Biochemist: The target is TATA box-binding protein-like 2 from Oppia nitens: MPVITNVSMTADLFDMIGFIDLRKLCNNCCNCVYHNYPFVRVIKRYRNPNATVMIYDSGKLVCVGAKSKNDGRIALRKTARIIQKLGYDIKLHNLRVTNIAASHNLKNDLNVEKLMNQFNWSSNYELEIFPHLRINCGNKRHITLTRKGKMILTGVYTRKALNELYEEFMFKYFDYLINK

The starting design is a 72-residue minibinder: NRELRKKLEDLYVEYEQLIAQLKENIKFILADDDEDDEENKEWIRELVEEYEEEMEEIIKEAKKVQKKLKNQ

Backbone model:
């Protein structure tokens, strides 16, 4: 069963009037970096729990690197509180999961050529990177495989959807994954 | 303006998700210490190129939206 390794989340700041002064925010906050490429935002890093929050001047928040939904929620709430303490009359709003990354180890070398032949005949899966196995599973979902049988799954937003993607892929392709 | 601002925020989110996905893939590939280091480096290079192409399209679209917002 795949293990969740990364949860990405977004949130908004409700009743935001105008824009956040990102320079002021960065100067009054530890473990913050002001970035101006490709977009202007502040990047805030948290350690307990581990998470990184990108803060846009509109009040849009993006959290990455959390190990769980609850950890991401904590990081986003801490970020909103920092912004409130700077004098912005706002509240955290519209918090949702936008991506889950999970990993699994098949503990077998893969037969890449055999798998490629199967994907050429399948309408449900498309191989995007050859000879490295990045597989488009539709609906922005991907499975990435190493030649040593390590797997990462991305693009789902619940444990149920993660398990369904994994089980469906393994049911169709398990016999082709094992190098004999 | 409200629609344009929403579109811009969606592009920001999309960009951040791609970077997070790329970093997770790289970390996963590099954690395989059984590895052919040169094959893993080549794989990472190709993965980065694919993600960078998609990120470049997002950046181009975001720049267009930013210009429209500034001209209003």
């Amino acid at each position: 069963m795949p293990v969740i390794t990364n949860v990405s989340m977004t949130a908004d700041l409700f009743d935001m009037i105008g824009f956040i002064d990102l320079r002021k925010l960065c100067n009054n906050c530890c473990n913050c970096v002001y970035h101006n490429y490709p977009f202007v935002r502040v990047i805030k890093r948290y350690r307990n729990p581990n998470a990184t929050v990108m803060i846009y001047d509109s009040g849009k928040l993006v959290c990455v690197g959390a190990k769980s939904k609850n950890d991401g929620r904590i990081a986003l709430r801490k970020t909103a509180r920092i912004i409130q303490k700077l004098g912005y009359d706002i509240k955290l709003h519209n918090l949702r999961v936008t991506n889950i990354a999970a990993s699994h180890n098949l503990k077998n070398d893969l037969n890449v050529e055999k798998l490629m032949n199967q994907f050429n005949w399948s309408s449900n899966y498309e191989l995007e990177i050859f000879p490295h196995l990045r597989i488009n599973c539709g609906n922005k979902r991907h499975i990435t495989l190493t030649r040593k049988g390590k797997m990462i799954l991305t693009g789902v937003y619940t444990r149920k959807a993660l398990n369904e993607l994994y089980e469906e892929f393994m049911f169709k392709y398990f016999d082709y994954l094992i190098n004999k | 303006n409200r629609e344009l601002r929403k579109k811009l925020e969606d592009l920001y989110v999309e960009y951040e998700q791609l970077i997070a996905q790329l970093k997770e893939n790289i970390k996963f590939i590099l954690a395989d210490d059984d590895e052919d280091d040169e094959e893993n480096k080549e794989w990472i290079r190709e993965l980065v190129e694919e993600y960078e192409e998609e990120m470049e399209e997002i950046i181009k679209e975001a720049k267009k939206v930013q210009k429209k917002l500034k001209n209003q």

How does it sit?

Structural biologist: Its first helix lies across the target's strands, while the second reaches the target's Pro38, Phe39 and the region around His132. All structures and binding changes here are computed predictions, not laboratory measurements.

Biochemist: With that design as the reference, what do the binder replacements Glu16Arg, Glu46Lys and Ala62Leu do?

Structural biologist: Glu16 forms a salt bridge with target Arg41, hydrogen-bonds to Tyr56 and rests against Met54 and Val62. Glu46 grazes target Ile129 through His132, and Ala62 meets target Phe39. The variant is a far poorer predicted binder. It has no reliable placement, so repulsion between Arg16 and target Arg41 is only a plausible cause.

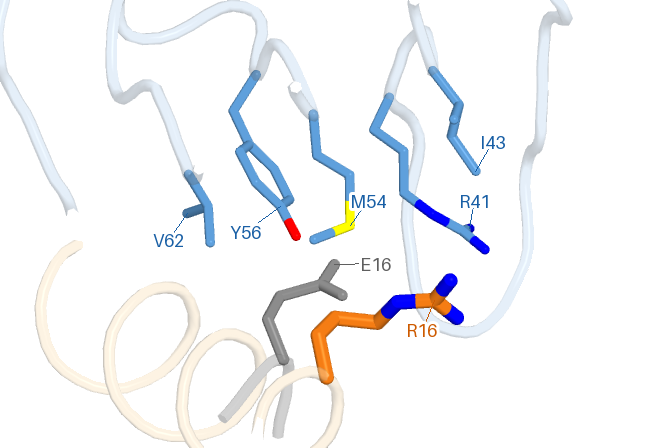
Glu16Arg near target Arg41, Met54 and Tyr56, with the old side chain gray, the new one orange and target residues blue. In every panel, a dashed line is a polar contact in that particular model; the discussion ignores those that don't recur across predictions.

Biochemist: What about Tyr12His, Phe28Val and Trp43Phe?

Structural biologist: Tyr12 lies against target Phe39 and Tyr56, Phe28 against target Ser103, Lys150 and Ile152, and Trp43 against target His132, Thr144 and Thr146. This is a better predicted binder and becomes the reference. His12 keeps both partners, Val28 lets go of target Lys150, and Phe43 adds target Ile129. Smaller side chains may let the helices settle more comfortably, though no single replacement can be credited.

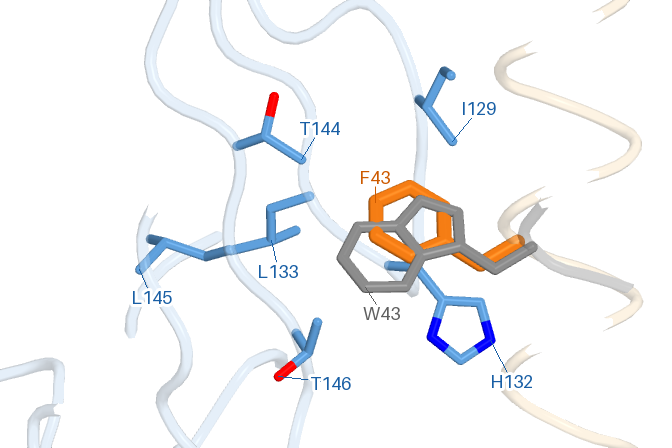
Trp43Phe beside target Ile129, His132, Thr144 and Thr146.

Biochemist: And Glu16Asp, Glu24Tyr and Ala31Glu?

Structural biologist: Glu16 pairs with target Arg41, Glu24 hydrogen-bonds to target Thr5, and Ala31's backbone bonds to target Lys150. Predicted binding is about the same, so the reference stays. Asp16 retains the salt bridge and the bond to target Tyr56, suggesting a shorter acid can serve. Tyr24 adds target Ala102, Ser103 and Ile152, and Glu31 preserves the backbone bond.

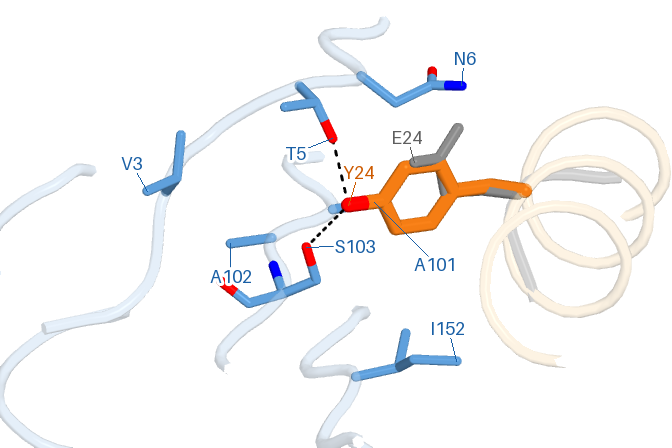
Glu24Tyr among target Thr5, Asn6, Ser103 and Ile152.

Biochemist: How do His12Ala, Tyr15Asp and Ala31Asp fare?

Structural biologist: His12 touches target Phe39 and Tyr56, Tyr15 covers target Pro38 and Phe39, and Ala31 bonds to target Lys150. The result is a much poorer predicted binder. Ala12 keeps its neighbours, but Asp15 loses target Pro38 and Asp31 loses the backbone bond. Trading two rings for a methyl group and a charge probably leaves this nonpolar target loop badly covered.

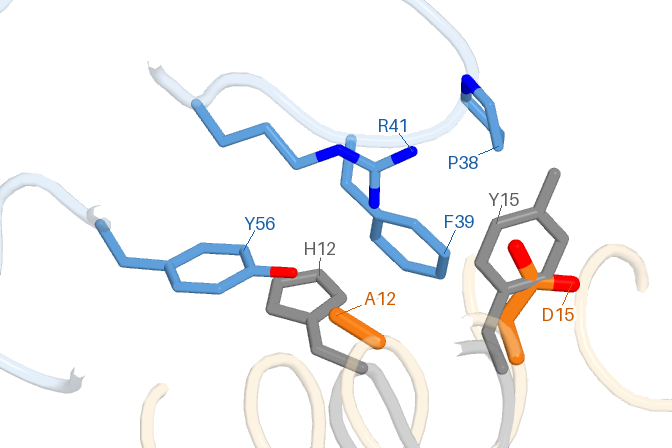
His12Ala and Tyr15Asp facing target Pro38, Phe39 and Tyr56.

Biochemist: What happens with Val28Tyr, Glu39Asp and Tyr51Arg?

Structural biologist: Val28 sits on target Ser103 and Ile152, Glu39 pairs with target Arg147, and Tyr51 hydrogen-bonds to target Arg134. The variant is a comparable predicted binder and is not kept. Tyr28 bonds to the backbone of target His104, but Asp39 lacks the salt bridge and Arg51 puts positive charge beside target Arg134. Gains and losses may cancel.

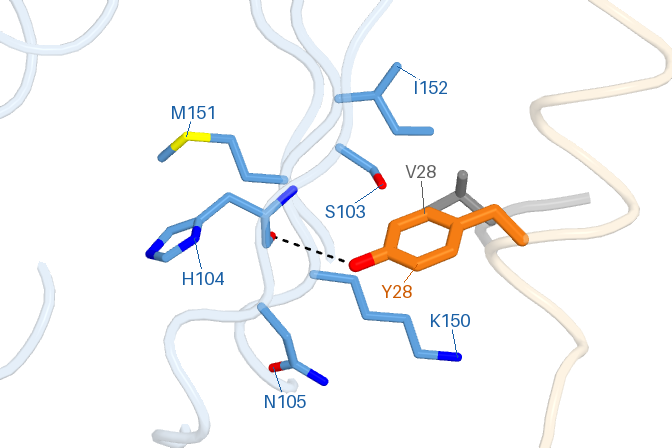
Val28Tyr near target Ser103, His104, Lys150 and Ile152.

Biochemist: What of Tyr15Phe, Glu16Ile and Leu47Glu?

Structural biologist: Tyr15 rests on target Pro38 and Phe39, Glu16 engages target Arg41 and Tyr56, and Leu47 contacts target Ile129 and Arg134. This makes a far poorer predicted binder. The binder shifts: Phe15 has no stable partner, Ile16 retains only target Met54, and Glu47 just brushes target His132. Removing a paired charge while putting another into a packing position probably unsettles both helices.

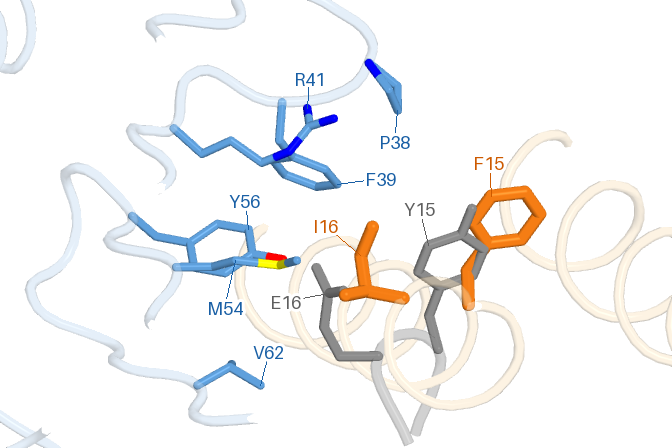
Glu16Ile and Tyr15Phe with target Pro38, Phe39, Arg41 and Met54.

Biochemist: Suppose the replacements are Val13Gln, Tyr15Leu and Ile29Glu?

Structural biologist: Val13 meets target Thr10 and Lys60, Tyr15 covers the target's Phe39 loop, and Ile29 touches target Thr146 and bonds through its backbone to Lys150. The variant is a much poorer predicted binder. Its position is too uncertain for contacts to explain why, though leucine may substitute badly for tyrosine, and two nonpolar contacts become polar.

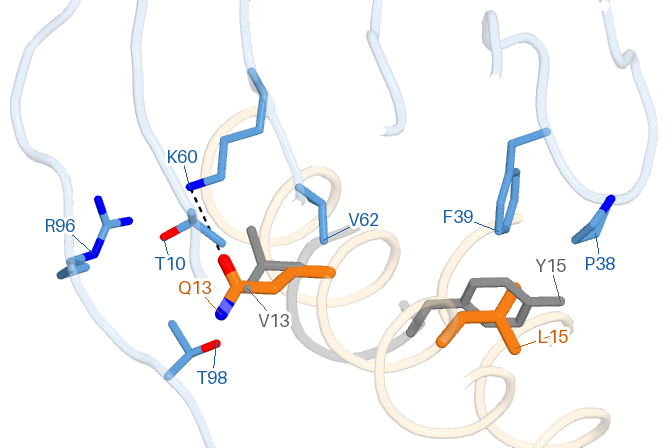
Val13Gln and Tyr15Leu near target Thr10, Pro38, Phe39 and Lys60.

Biochemist: How about Glu24Tyr, Ala31Tyr and Asp33Gln?

Structural biologist: Glu24 bonds to target Thr5 and Ala31 to target Lys150, while Asp33, in the binder's loop, pairs with target Lys148. It is neither a better nor a poorer predicted binder, and the reference stands. Tyr24 again reaches target Ser103 and Ile152, but the bonds at binder positions 31 and 33 disappear, possibly offsetting that gain.

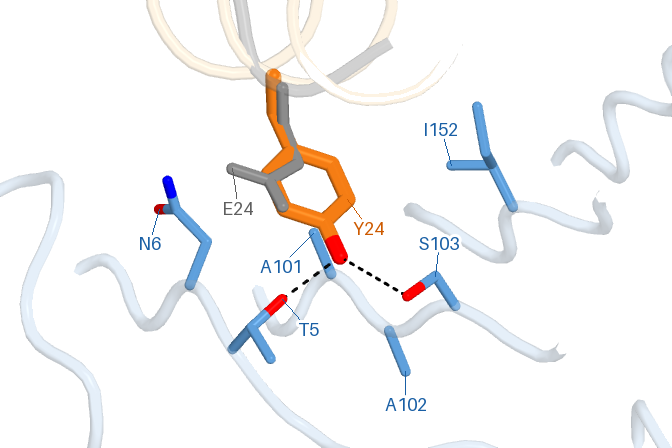
Glu24Tyr beside target Thr5, Ala101, Ser103 and Ile152.

Biochemist: What follows from His12Lys, Ala20Met and Phe43Trp?

Structural biologist: His12 contacts target Phe39 and Tyr56, Ala20 faces target Val64, and Phe43 nestles among target Ile129, His132, Thr144 and Thr146. This one is a poorer predicted binder. Lys12 keeps its partners, Met20 adds target Asn6 and Asn99, and Trp43 exchanges target Ile129 for Leu145. Binder Gln21 loses its bond to target Asn99, so the extra bulk may disturb the fit nearby.

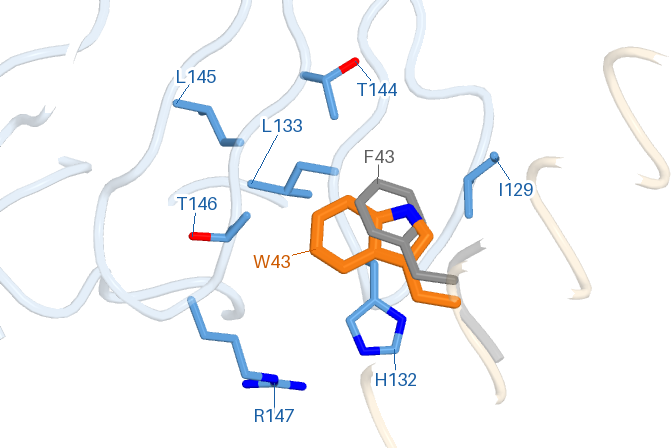
Phe43Trp among target Ile129, His132, Thr144 and Leu145.

Biochemist: And Glu24Phe with Ala31Glu and Glu46Met?

Structural biologist: Glu24 bonds to target Thr5, Ala31 bonds to target Lys150, and Glu46 leans on target Ile129. Predicted binding hardly changes, and neither replacement set displaces the other, so the reference stays. Phe24 trades its hydrogen bond for packing against target Ala102 and Ile152, perhaps an even exchange, while Glu31 and Met46 keep the existing contacts.

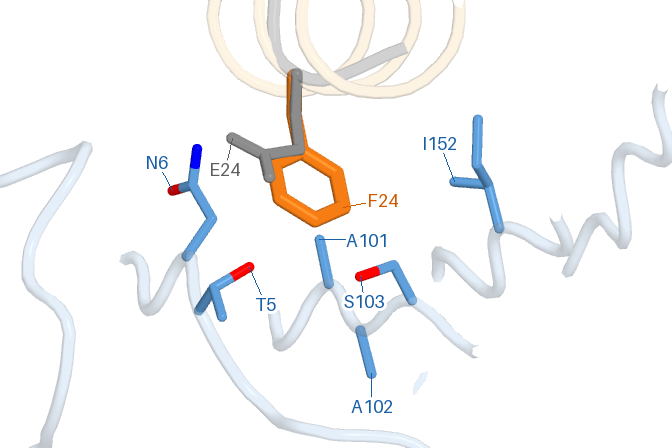
Glu24Phe near target Asn6, Ala101, Ala102 and Ile152.

Biochemist: What do Gln17Val, Asn25Leu and Asp32Glu do?

Structural biologist: Gln17 hydrogen-bonds to target Thr98 and Asn25 to target Thr144, while Asp32 has no lasting partner. Together the replacements give a better predicted binder, which becomes the reference. Val17 rests on target Asn99, Leu25 covers target Thr144 and Ile152, and Glu32 bonds to target Thr146 and touches Lys148. Nonpolar side chains may suit this strand surface, and glutamate reaches farther than aspartate, but their contributions cannot be separated.

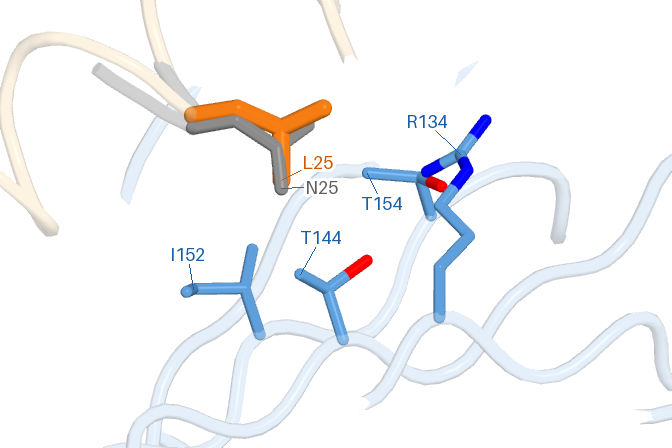
Asn25Leu facing target Thr144, Ile152 and Thr154.

Biochemist: How do Glu16Gly, Glu24Phe and Ile29Lys compare with that?

Structural biologist: Glu16 holds target Arg41 and Tyr56, Glu24 bonds to target Thr5 and Asn6, and Ile29 skims target Thr146. The variant is a poorer predicted binder. Gly16 makes almost no contact, Phe24 packs without hydrogen bonds, and Lys29 stays marginal. Since Phe24 is tolerated in an earlier variant, suspicion falls on glycine, which removes the acid and tends to weaken helices.

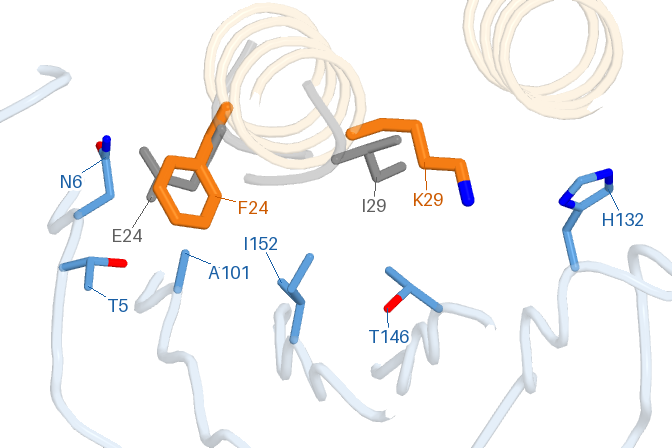
Glu24Phe and Ile29Lys with target Thr5, Ala101, His132 and Thr146.

Biochemist: What about Glu9Met, Gln21Glu and Glu39Gly?

Structural biologist: Glu9 bonds to target Ser58 near the like-charged Asp12, Gln21 bonds to target Asn99, and Glu39 engages target His132 and Arg147. This is a similar predicted binder, leaving the reference in place. Met9 lies against target Ser58 and Lys60, Glu21 keeps the hydrogen bond, and Gly39 bonds to target His132 through its backbone. The lost salt bridge may be dispensable, or balanced by reduced repulsion.

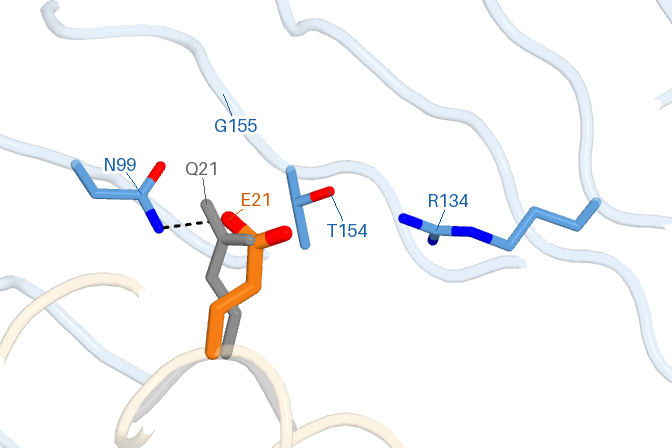
Gln21Glu near target Asn99, Arg134 and Thr154.

Biochemist: And Asp33Tyr, Lys63Arg and Gln66Glu?

Structural biologist: None of the original three contacts the target consistently in this reference. Predicted binding stays level, so the variant is not adopted. Tyr33 and Arg63 bond to the backbones of target Lys148 and Pro38 respectively, and Glu66 grazes target Phe39. Such peripheral bonds may offer little over bonds to water.

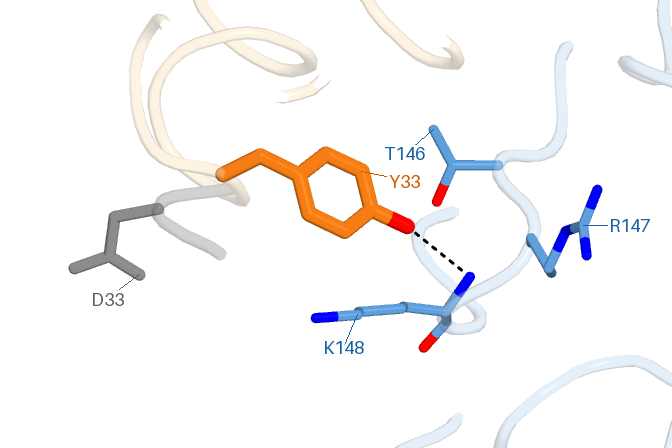
Asp33Tyr beside target Thr146, Arg147 and Lys148.

Biochemist: What if Glu9Met, Glu24Tyr and Asp33Tyr are combined?

Structural biologist: Glu9 bonds to target Ser58, Glu24 to target Thr5 and Asn6, and Asp33 lacks a regular partner. The combination is a roughly equivalent predicted binder. Met9 touches target Ser58 and Lys60, Tyr24 adds target Ile152, and Tyr33 spreads over target His132, Thr146 and Lys148. The contacts do not explain why this broader coverage brings no gain.

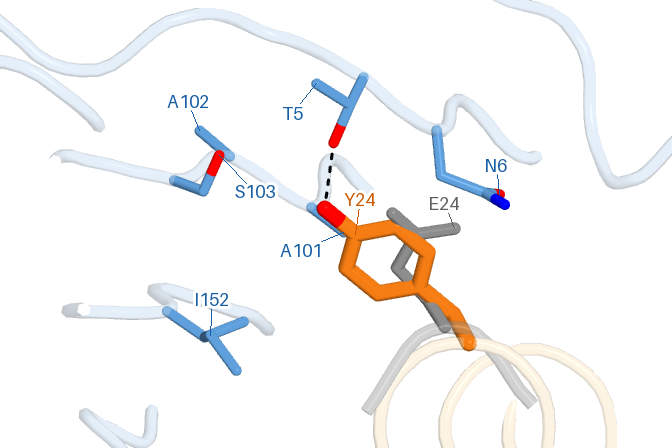
Glu24Tyr among target Thr5, Asn6, Ala101 and Ile152.

Biochemist: Which design is best overall?

Structural biologist: The one carrying Tyr12His, Gln17Val, Asn25Leu, Phe28Val, Asp32Glu and Trp43Phe. It is a better predicted binder than the start, with a confidently modelled interface: NRELRKKLEDLHVEYEVLIAQLKELIKVILAEDDEDDEENKEFIRELVEEYEEEMEEIIKEAKKVQKKLKNQ

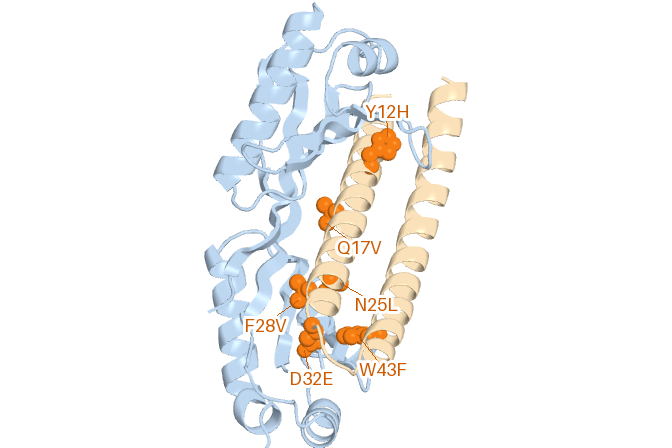
The final complex, with the target pale blue, the binder pale orange and side chains that differ from the start as orange spheres.

Biochemist: So what does this target want from a binder?

Structural biologist: The predictions favor an acid at binder position 16, facing target Arg41 and Tyr56, and tyrosine at 15 over target Pro38 and Phe39, with histidine at 12 alongside. Every variant lacking that acid or tyrosine is a poorer predicted binder, although replacements always come in groups, so individual roles remain inferences.

Along the strands they favor modest nonpolar side chains: binder Val13, Val17, Ala20, Leu25 and Val28, with Phe43 and Leu47 against target Ile129. Binder Gln21 and Glu32 supply hydrogen bonds to target Asn99 and Thr146 respectively. Binder position 24 accepts an acid or a ring, and extra loop contacts at 33 bring no evident benefit. The predictions argue against positive charge facing target Arg41, new charges at binder positions 15, 29 or 47, and added bulk at 20 and 43 together.